# Side chains at the interface of a DUF1508 minibinder

Our target is a DUF1508 domain-containing protein from Flavobacteriaceae, possibly just one domain of it.

Target sequence: MTKPYYEIKKTITNEYYFNLKTSEGEIILYGEVFKSLEECKQQIIFIKQYAYDYDYYHSKLTKDNKHYFYLYLNEDTLLGKSNTYNTEEAKELGIASVMLYATVATIKNFSEEEE

Starting minibinder, 77 residues: QVNLEAYEIATIWLKIMADTGKEMAGKPGQDIFDALERRLDEELERLGLTPANQVIFQRNKALVLRVIRRRYGVPLQ

A model of the two together, with the target as the first chain:
């Protein structure tokens, strides 16, 4: 059983993003893109602080009726976005997964380049 | 006594939640809530966890049951 982790990567434009991954390698929360590594890490700190509170999870539907959720503190502060799920039950399990894994996950930074 | 990492405890809870939801699909929400509470209590007893692990297990119980209440419309006591 592999410990869940936040995977930090860098885009081709030298911006930073994270994904929260389960022990099985499934991404359960996608992060936004940030101009600096420190902003990306700060977002992870906020996620760890607020992820236990179910009230910050907001369910949505796509045009073709797939289920997903945002984790956000308020309308101006998005913390993360989920995959889409075929059923509401699967989406709720996704929420529980983020609630339980977010604070115990480690950070793995894949954005560093050696020169 | 058994000593588990916090994420291993979370994985146990998520599996029980997923299995119960699948097995009881279409059942009344109160029945699903009651079954989850029972199954989680039974698993806690079966595992024989350290006191530190029991604290984590109980915290996860509260979180999971809150999700179930919201999902199935089960009122708080």
């Amino acid at each position: 059983m592999t410990k869940p982790y936040y995977e930090i990567k860098k885009t081709i434009t030298n911006e930073y993003y994270f994904n929260l991954k389960t022990s099985e390698g499934e991404i359960i929360l996608y992060g936004e893109v940030f101009k600096s590594l420190e902003e990306c890490k700060q977002q992870i700190i906020f996620i760890k602080q607020y992820a236990y509170d179910y009230d910050y999870y907001h369910s949505k539907l796509t045009k073709d009726n797939k289920h997903y959720f945002y984790l956000y503190l308020n309308e101006d502060t998005l913390l993360g976005k989920s995959n889409t799920y075929n059923t509401e039950e699967a989406k709720e399990l996704g929420i529980a997964s983020v609630m339980l894994y977010a604070t115990v996950a480690t950070i793995k930074n894949f954005s560093e380049e050696e020169e | 006594q058994v000593n588990l990492e916090a994420y291993e405890i979370a994985t146990i809870w998520l599996k029980i939640m997923a299995d119960t939801g699948k097995e009881m699909a279409g059942k009344p929400g109160q029945d699903i809530f009651d079954a989850l509470e029972r199954r989680l209590d039974e698993e806690l007893e079966r595992l024989g966890l350290t006191p530190a692990n029991q604290v984590i297990f109980q915290r996860n119980k509260a979180l999971v049951l809150r999700v179930i209440r919201r999902r199935y419309g089960v009122p708080l006591q």

The site centres on a target helix carrying L93, A96, S97, M99, L100 and Y101, with E88, E89 and E92 toward one end. V104, the target's N-terminus and the stretch from Y52 to D55 complete the surface. The binder meets it with helices 1 and 3.

All the structures and binding changes we discuss are computed, with none measured in the lab. Each trial alters the best design so far, which we call the template, and only improvements are carried forward. Substitutions are always in the binder, and the residues they contact are the target's.

## 1. G21M

We begin on helix 1, where G21 only grazes the target's E89. With methionine here, predicted binding is much stronger, and this becomes the template. M21 rests against E89 and L93, probably covering surface that glycine leaves bare. Elsewhere, binder R71 gains salt bridges to E88 and E89, while binder R59 lets go of Y52.

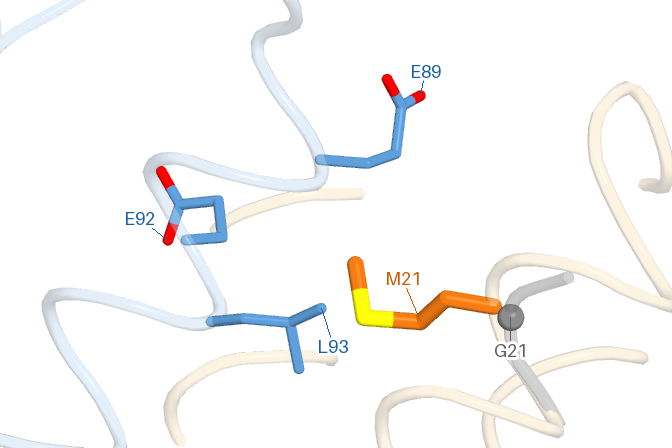
G21M beside target E89, E92 and L93, with the old side chain gray, the new one orange and target residues blue. These views use one predicted model apiece and draw its polar contacts as dashes; some don't hold up in repeat predictions, and the text doesn't count them.

## 2. L14P

L14, on helix 1, nestles among the target's A96, S97, L100 and Y101. Proline makes predicted affinity far lower. The binder adopts a different pose, with P14 against K48 and Q49. Proline lacks a backbone hydrogen-bond donor, so it may disturb the helix as well as remove leucine's packing.

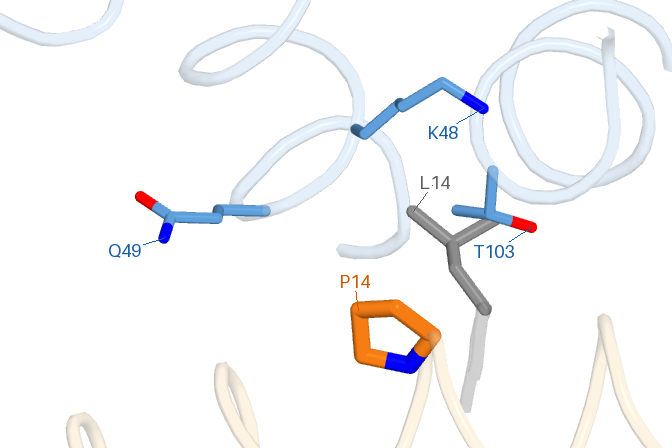
L14P with target K48, Q49 and T103, the old binder laid onto the new pose.

## 3. M17Q+R71Y

M17 on helix 1 touches target L93 and A96, while R71 on helix 3 lies against E88 and E92 and forms salt bridges with E88 and E89. Together, the substitutions give weaker predicted binding. Q17 keeps only L93, and Y71 touches all three glutamates without salt bridges. This trial alone cannot tell us which change is responsible.

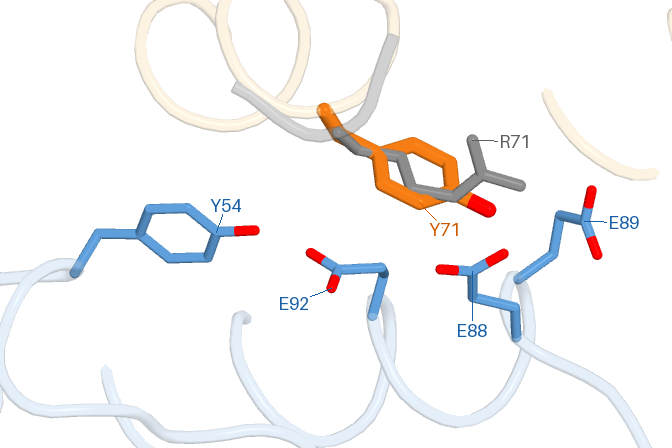
R71Y with target Y54, E88, E89 and E92.

## 4. M17Q

Now we change only M17, the neighbour of target L93 and A96. Predicted binding is much weaker. Q17 again loses A96, and binder M21 and L63 lose L93 and L100, respectively. A polar amide seems a poor replacement for methionine on this nonpolar patch. Since the double substitution costs less, R71Y may partly compensate there.

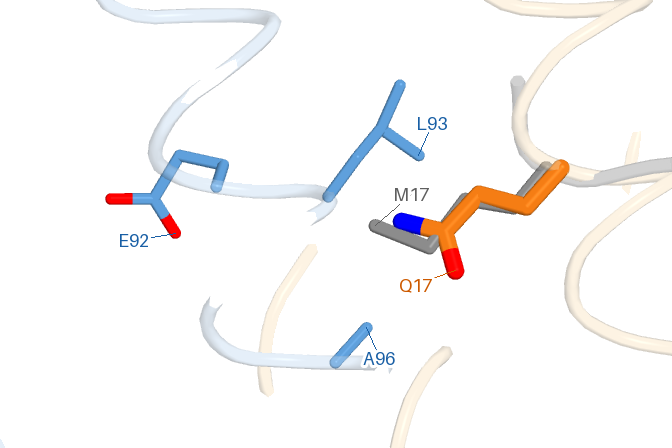
M17Q with target E92, L93 and A96.

## 5. R70K

On helix 3, R70 leans on the target's Y54 and forms a salt bridge with D55. Lysine leaves predicted affinity about the same, so we keep the template. K70 makes both contacts, suggesting that either long, positively charged side chain can serve.

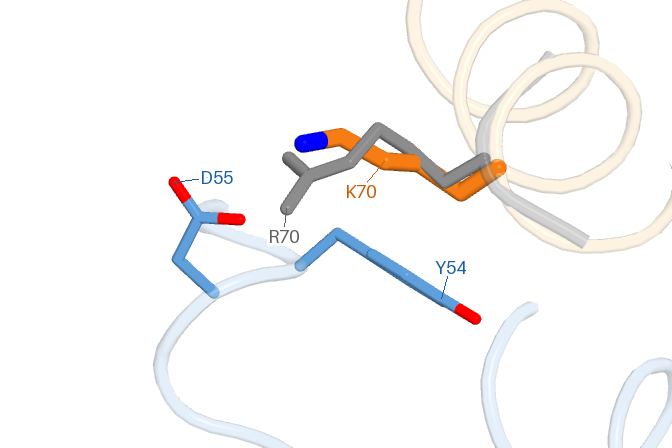
R70K with target Y54 and D55.

## 6. L63I

L63, also on helix 3, sits against target Y52, M99 and L100. With its isomer isoleucine, predicted affinity is lower. I63 holds M99 and L100 but loses Y52. Moving the branch nearer the backbone probably stops the side chain from spanning all three.

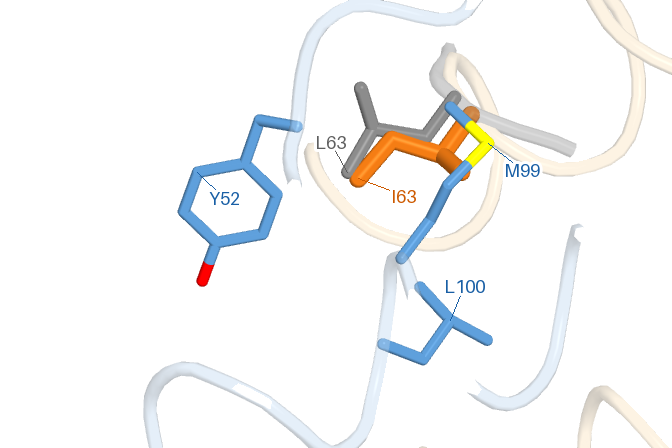
L63I with target Y52, M99 and L100.

## 7. A6I+M17W

Both positions are on helix 1, where A6 touches target V104 and M17 covers L93 and A96. Predicted binding comes out far weaker. The new residues keep those partners, but binder M21 loses L93 and binder L63 loses L100, just as with M17Q. Tryptophan may unsettle the surrounding packing, though we cannot separate its effect from that of A6I.

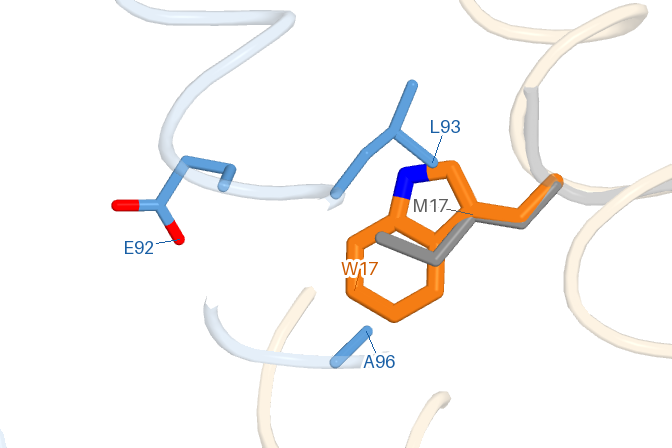
M17W with target E92, L93 and A96.

## 8. A10I+R66Q

A10 on helix 1 contacts target L100 and Y101, and R66 on helix 3 forms salt bridges with D53 and D55. Predicted affinity is essentially unchanged, and the template stays. I10 additionally reaches V104. Q66 trades the salt bridges for contact with Y54 and hydrogen bonds to the backbone of Y52 and Y54. Both substitutions may be tolerated, or their effects may cancel.

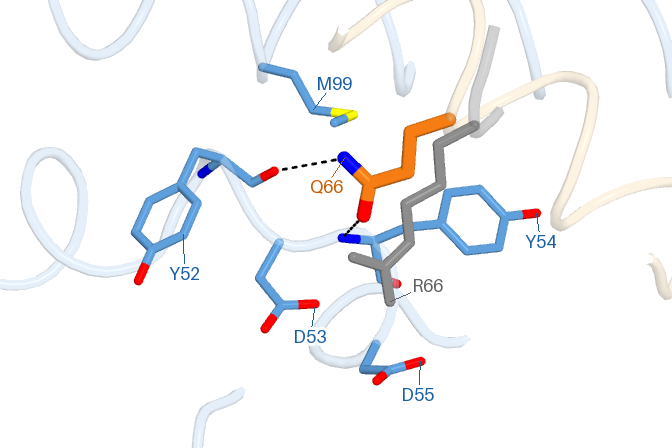
R66Q with target Y52, D53, Y54, D55 and M99.

## 9. L14T+A18W

Back on helix 1, L14 meets target A96, S97, L100 and Y101, while A18 touches L93. This pair makes predicted binding much weaker. T14 loses A96 and hydrogen-bonds to Y101, while binder T11 loses its own bond to that tyrosine. W18 contacts A90, L93 and G94 and hydrogen-bonds to S97. The added contacts apparently fail to repay the disruption, which could come from either substitution.

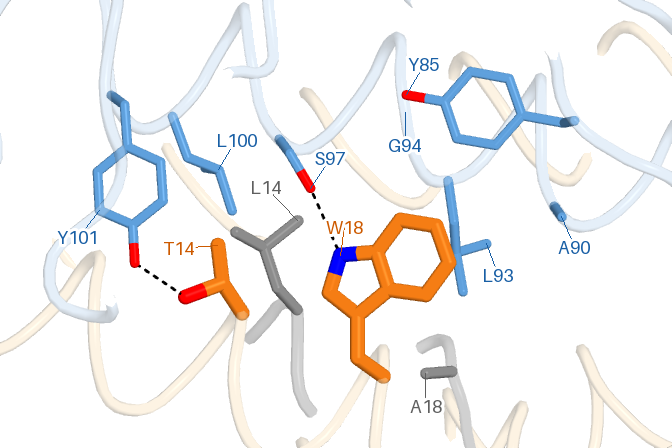
L14T+A18W with target Y85, A90, L93, G94, S97, L100 and Y101.

## 10. L14Q

Here glutamine alone replaces the leucine facing target A96, S97, L100 and Y101. The result is far lower predicted affinity. Q14 only brushes L93, S97, L100 and Y101, and binder L63 loses L100. In this template, glutamine seems unable to settle closely against the target helix.

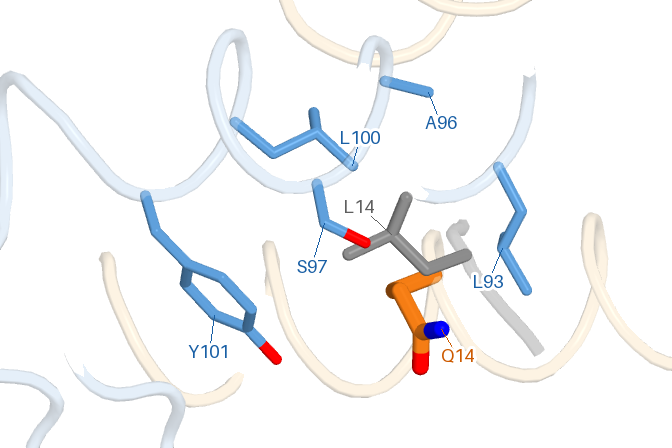
L14Q with target L93, A96, S97, L100 and Y101.

## 11. L14F

Phenylalanine puts a larger hydrophobic group where L14 meets target A96, S97, L100 and Y101. Predicted binding is much weaker. F14 gains L93 but gives up A96 and Y101, and binder L63 again loses L100. We can infer that fit matters here, beyond simply being nonpolar.

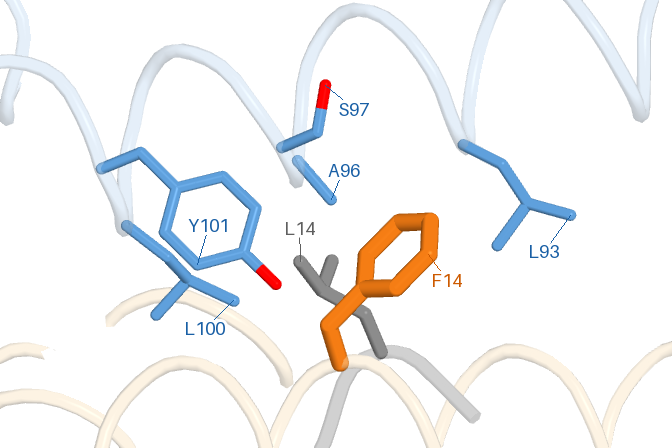
L14F with target L93, A96, S97, L100 and Y101.

## 12. M21W

M21 on helix 1 lies across the target's E89 and L93. Tryptophan gives lower predicted affinity. W21 keeps both partners and adds E92, so the contacts do not explain the loss. Perhaps a flexible chain follows this surface better than a rigid ring.

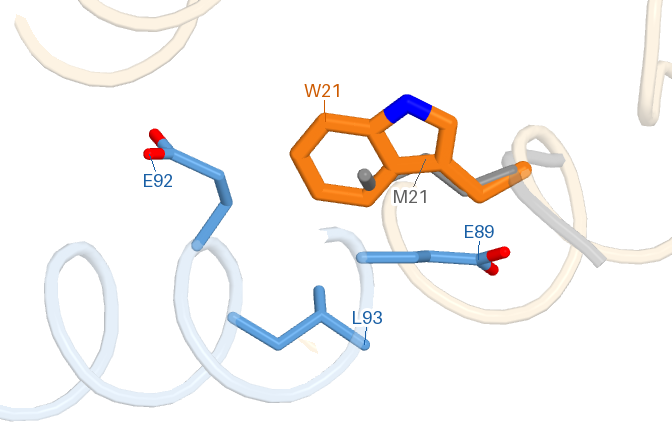
M21W with target E89, E92 and L93.

## 13. R66Y+R71L

Both helix 3 arginines form salt bridges, R66 with target D53 and D55, and R71 with E88 and E89 while also touching E92. Replacing them makes predicted binding stronger, and both substitutions join the template. Y66 rests on Y54, and L71 lies along E88, E89 and E92. Binder R59 and V67 pick up Y52 and E92, respectively.

Exposed salt bridges often contribute little because water competes for the charges, so packing may be worth more here. We cannot credit either substitution alone.

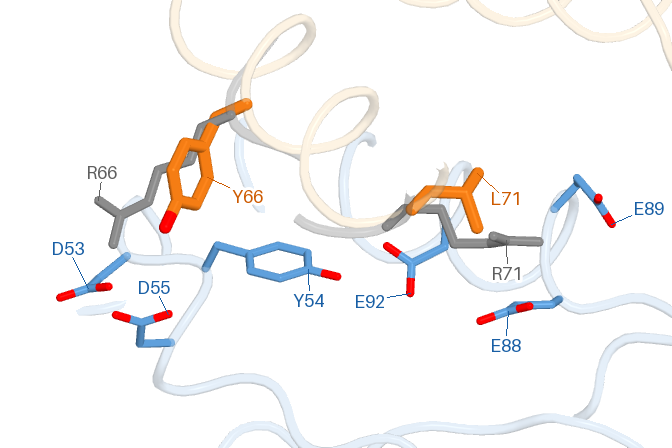
R66Y+R71L with target D53, Y54, D55, E88, E89 and E92.

## 14. W13V

W13 on helix 1 makes only glancing contact with the target's L100. With valine, predicted affinity is higher, and we carry this substitution forward. V13 sits against L100, although binder E5 loses a salt bridge to K3 and binder R59 leaves Y52. The compact side chain probably fits beside L100 more easily.

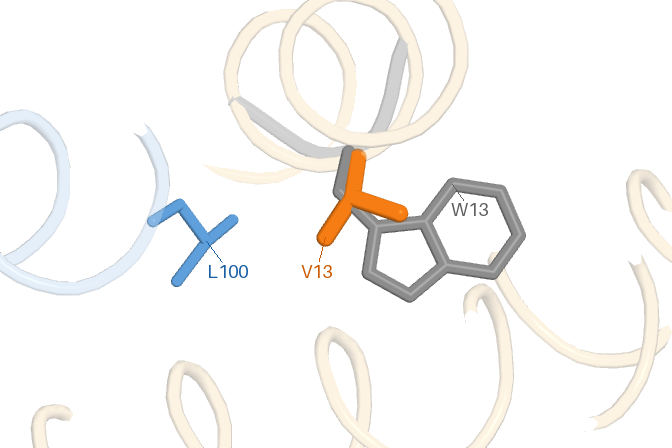
W13V with target L100.

## 15. L14Q

We return to L14, which still touches target A96, S97, L100 and Y101. This time glutamine leaves predicted binding about the same, and the template retains leucine. Q14 fits against S97, L100 and Y101 and hydrogen-bonds to S97, though binder T11 loses its bond to Y101. The substitutions adopted since trial 10 may let the amide find a partner, so an outcome on one template need not hold on another.

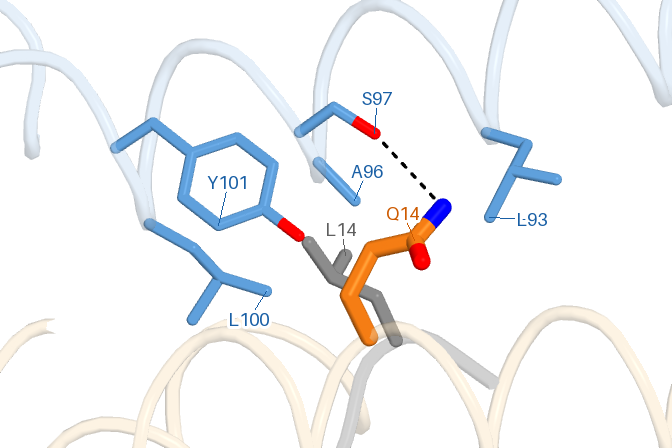
L14Q with target L93, A96, S97, L100 and Y101.

## 16. R70K

In this template, R70 still lies on target Y54 and pairs with D55. Predicted affinity holds roughly steady with lysine, which we do not adopt. K70 keeps Y54 but now lacks the salt bridge, suggesting that this charge pair contributes little.

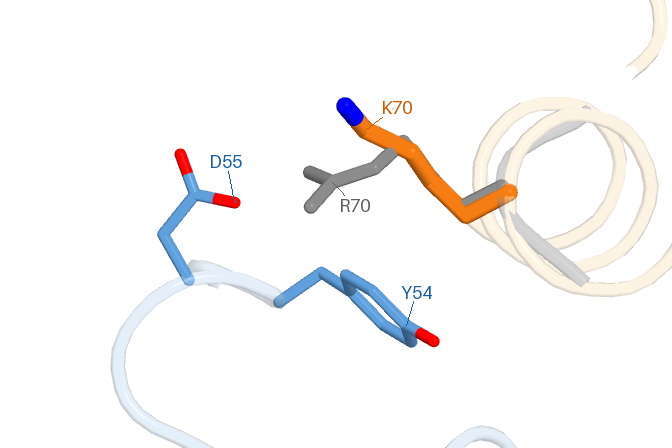
R70K with target Y54 and D55.

## 17. A18I

A18 offers the target's L93 a single methyl group from helix 1. Isoleucine makes no clear difference to predicted binding, so alanine stays. I18 also touches only L93, while binder R59 regains Y52. There appears to be room for the extra bulk but little reward.

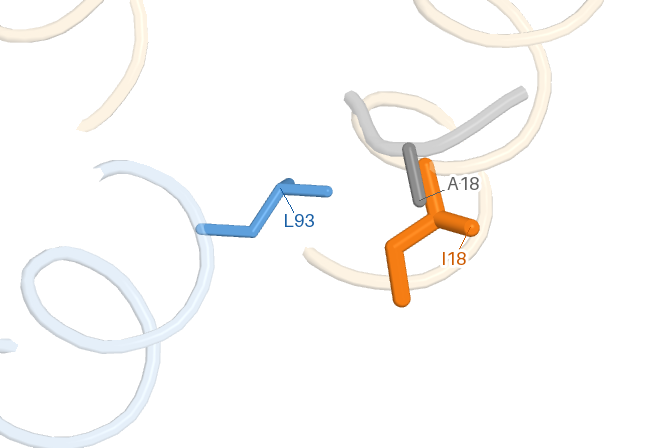
A18I with target L93.

## 18. E8Q

E8 on helix 1 just skims the target's M1. Removing its charge leaves predicted affinity about level, and the template stands. Q8 has no lasting target contact, as we might expect of a peripheral position.

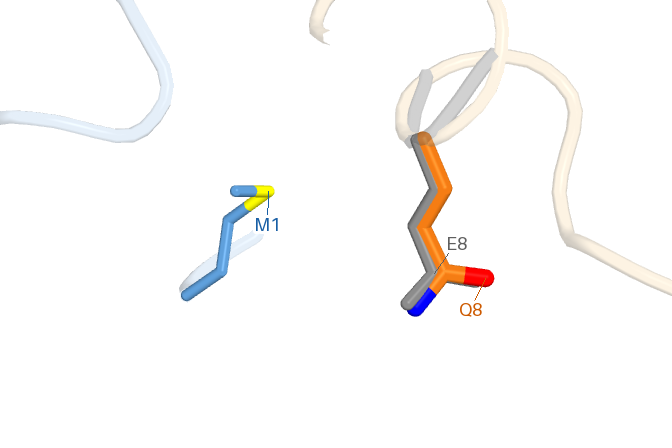
E8Q with target M1.

## What this target wants from a binder

The best design in the series carries W13V+G21M+R66Y+R71L. Its predicted binding is far stronger than the starting design's, and its interface is modelled with confidence.

Final sequence: QVNLEAYEIATIVLKIMADTMKEMAGKPGQDIFDALERRLDEELERLGLTPANQVIFQRNKALVLYVIRRLYGVPLQ

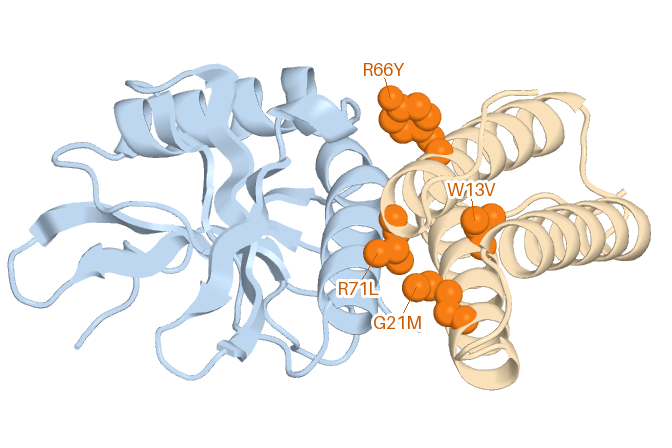
The final complex, with the target pale blue, the binder pale orange and side chains that differ from the start as orange spheres.

The predictions favor closely fitted nonpolar side chains along the target helix. On binder helix 1, that means compact valine at 13, leucine at 14 and flexible methionines at 17 and 21, together covering the target from E89 to Y101. Binder Y7 and T11 add hydrogen bonds to the target's M1 backbone and Y101, respectively, though no trial tests them.

On helix 3, the predictions favor leucine at 63, spanning target Y52, M99 and L100. They also prefer tyrosine at 66 with leucine at 71 over two arginines, despite the acidic target residues nearby. Binder positions 8, 18 and 70 tolerate glutamine, isoleucine and lysine, respectively, without a predicted gain.

The same predictions argue against proline or phenylalanine at binder position 14, glutamine at 17, glycine or tryptophan at 21, isoleucine at 63, and the pairs A6I+M17W and L14T+A18W. Glutamine at 14 is tolerated only in the template where it packs closely and finds a hydrogen bond. Across this site, predicted affinity seems to depend more on fit than on added bulk or matching charges.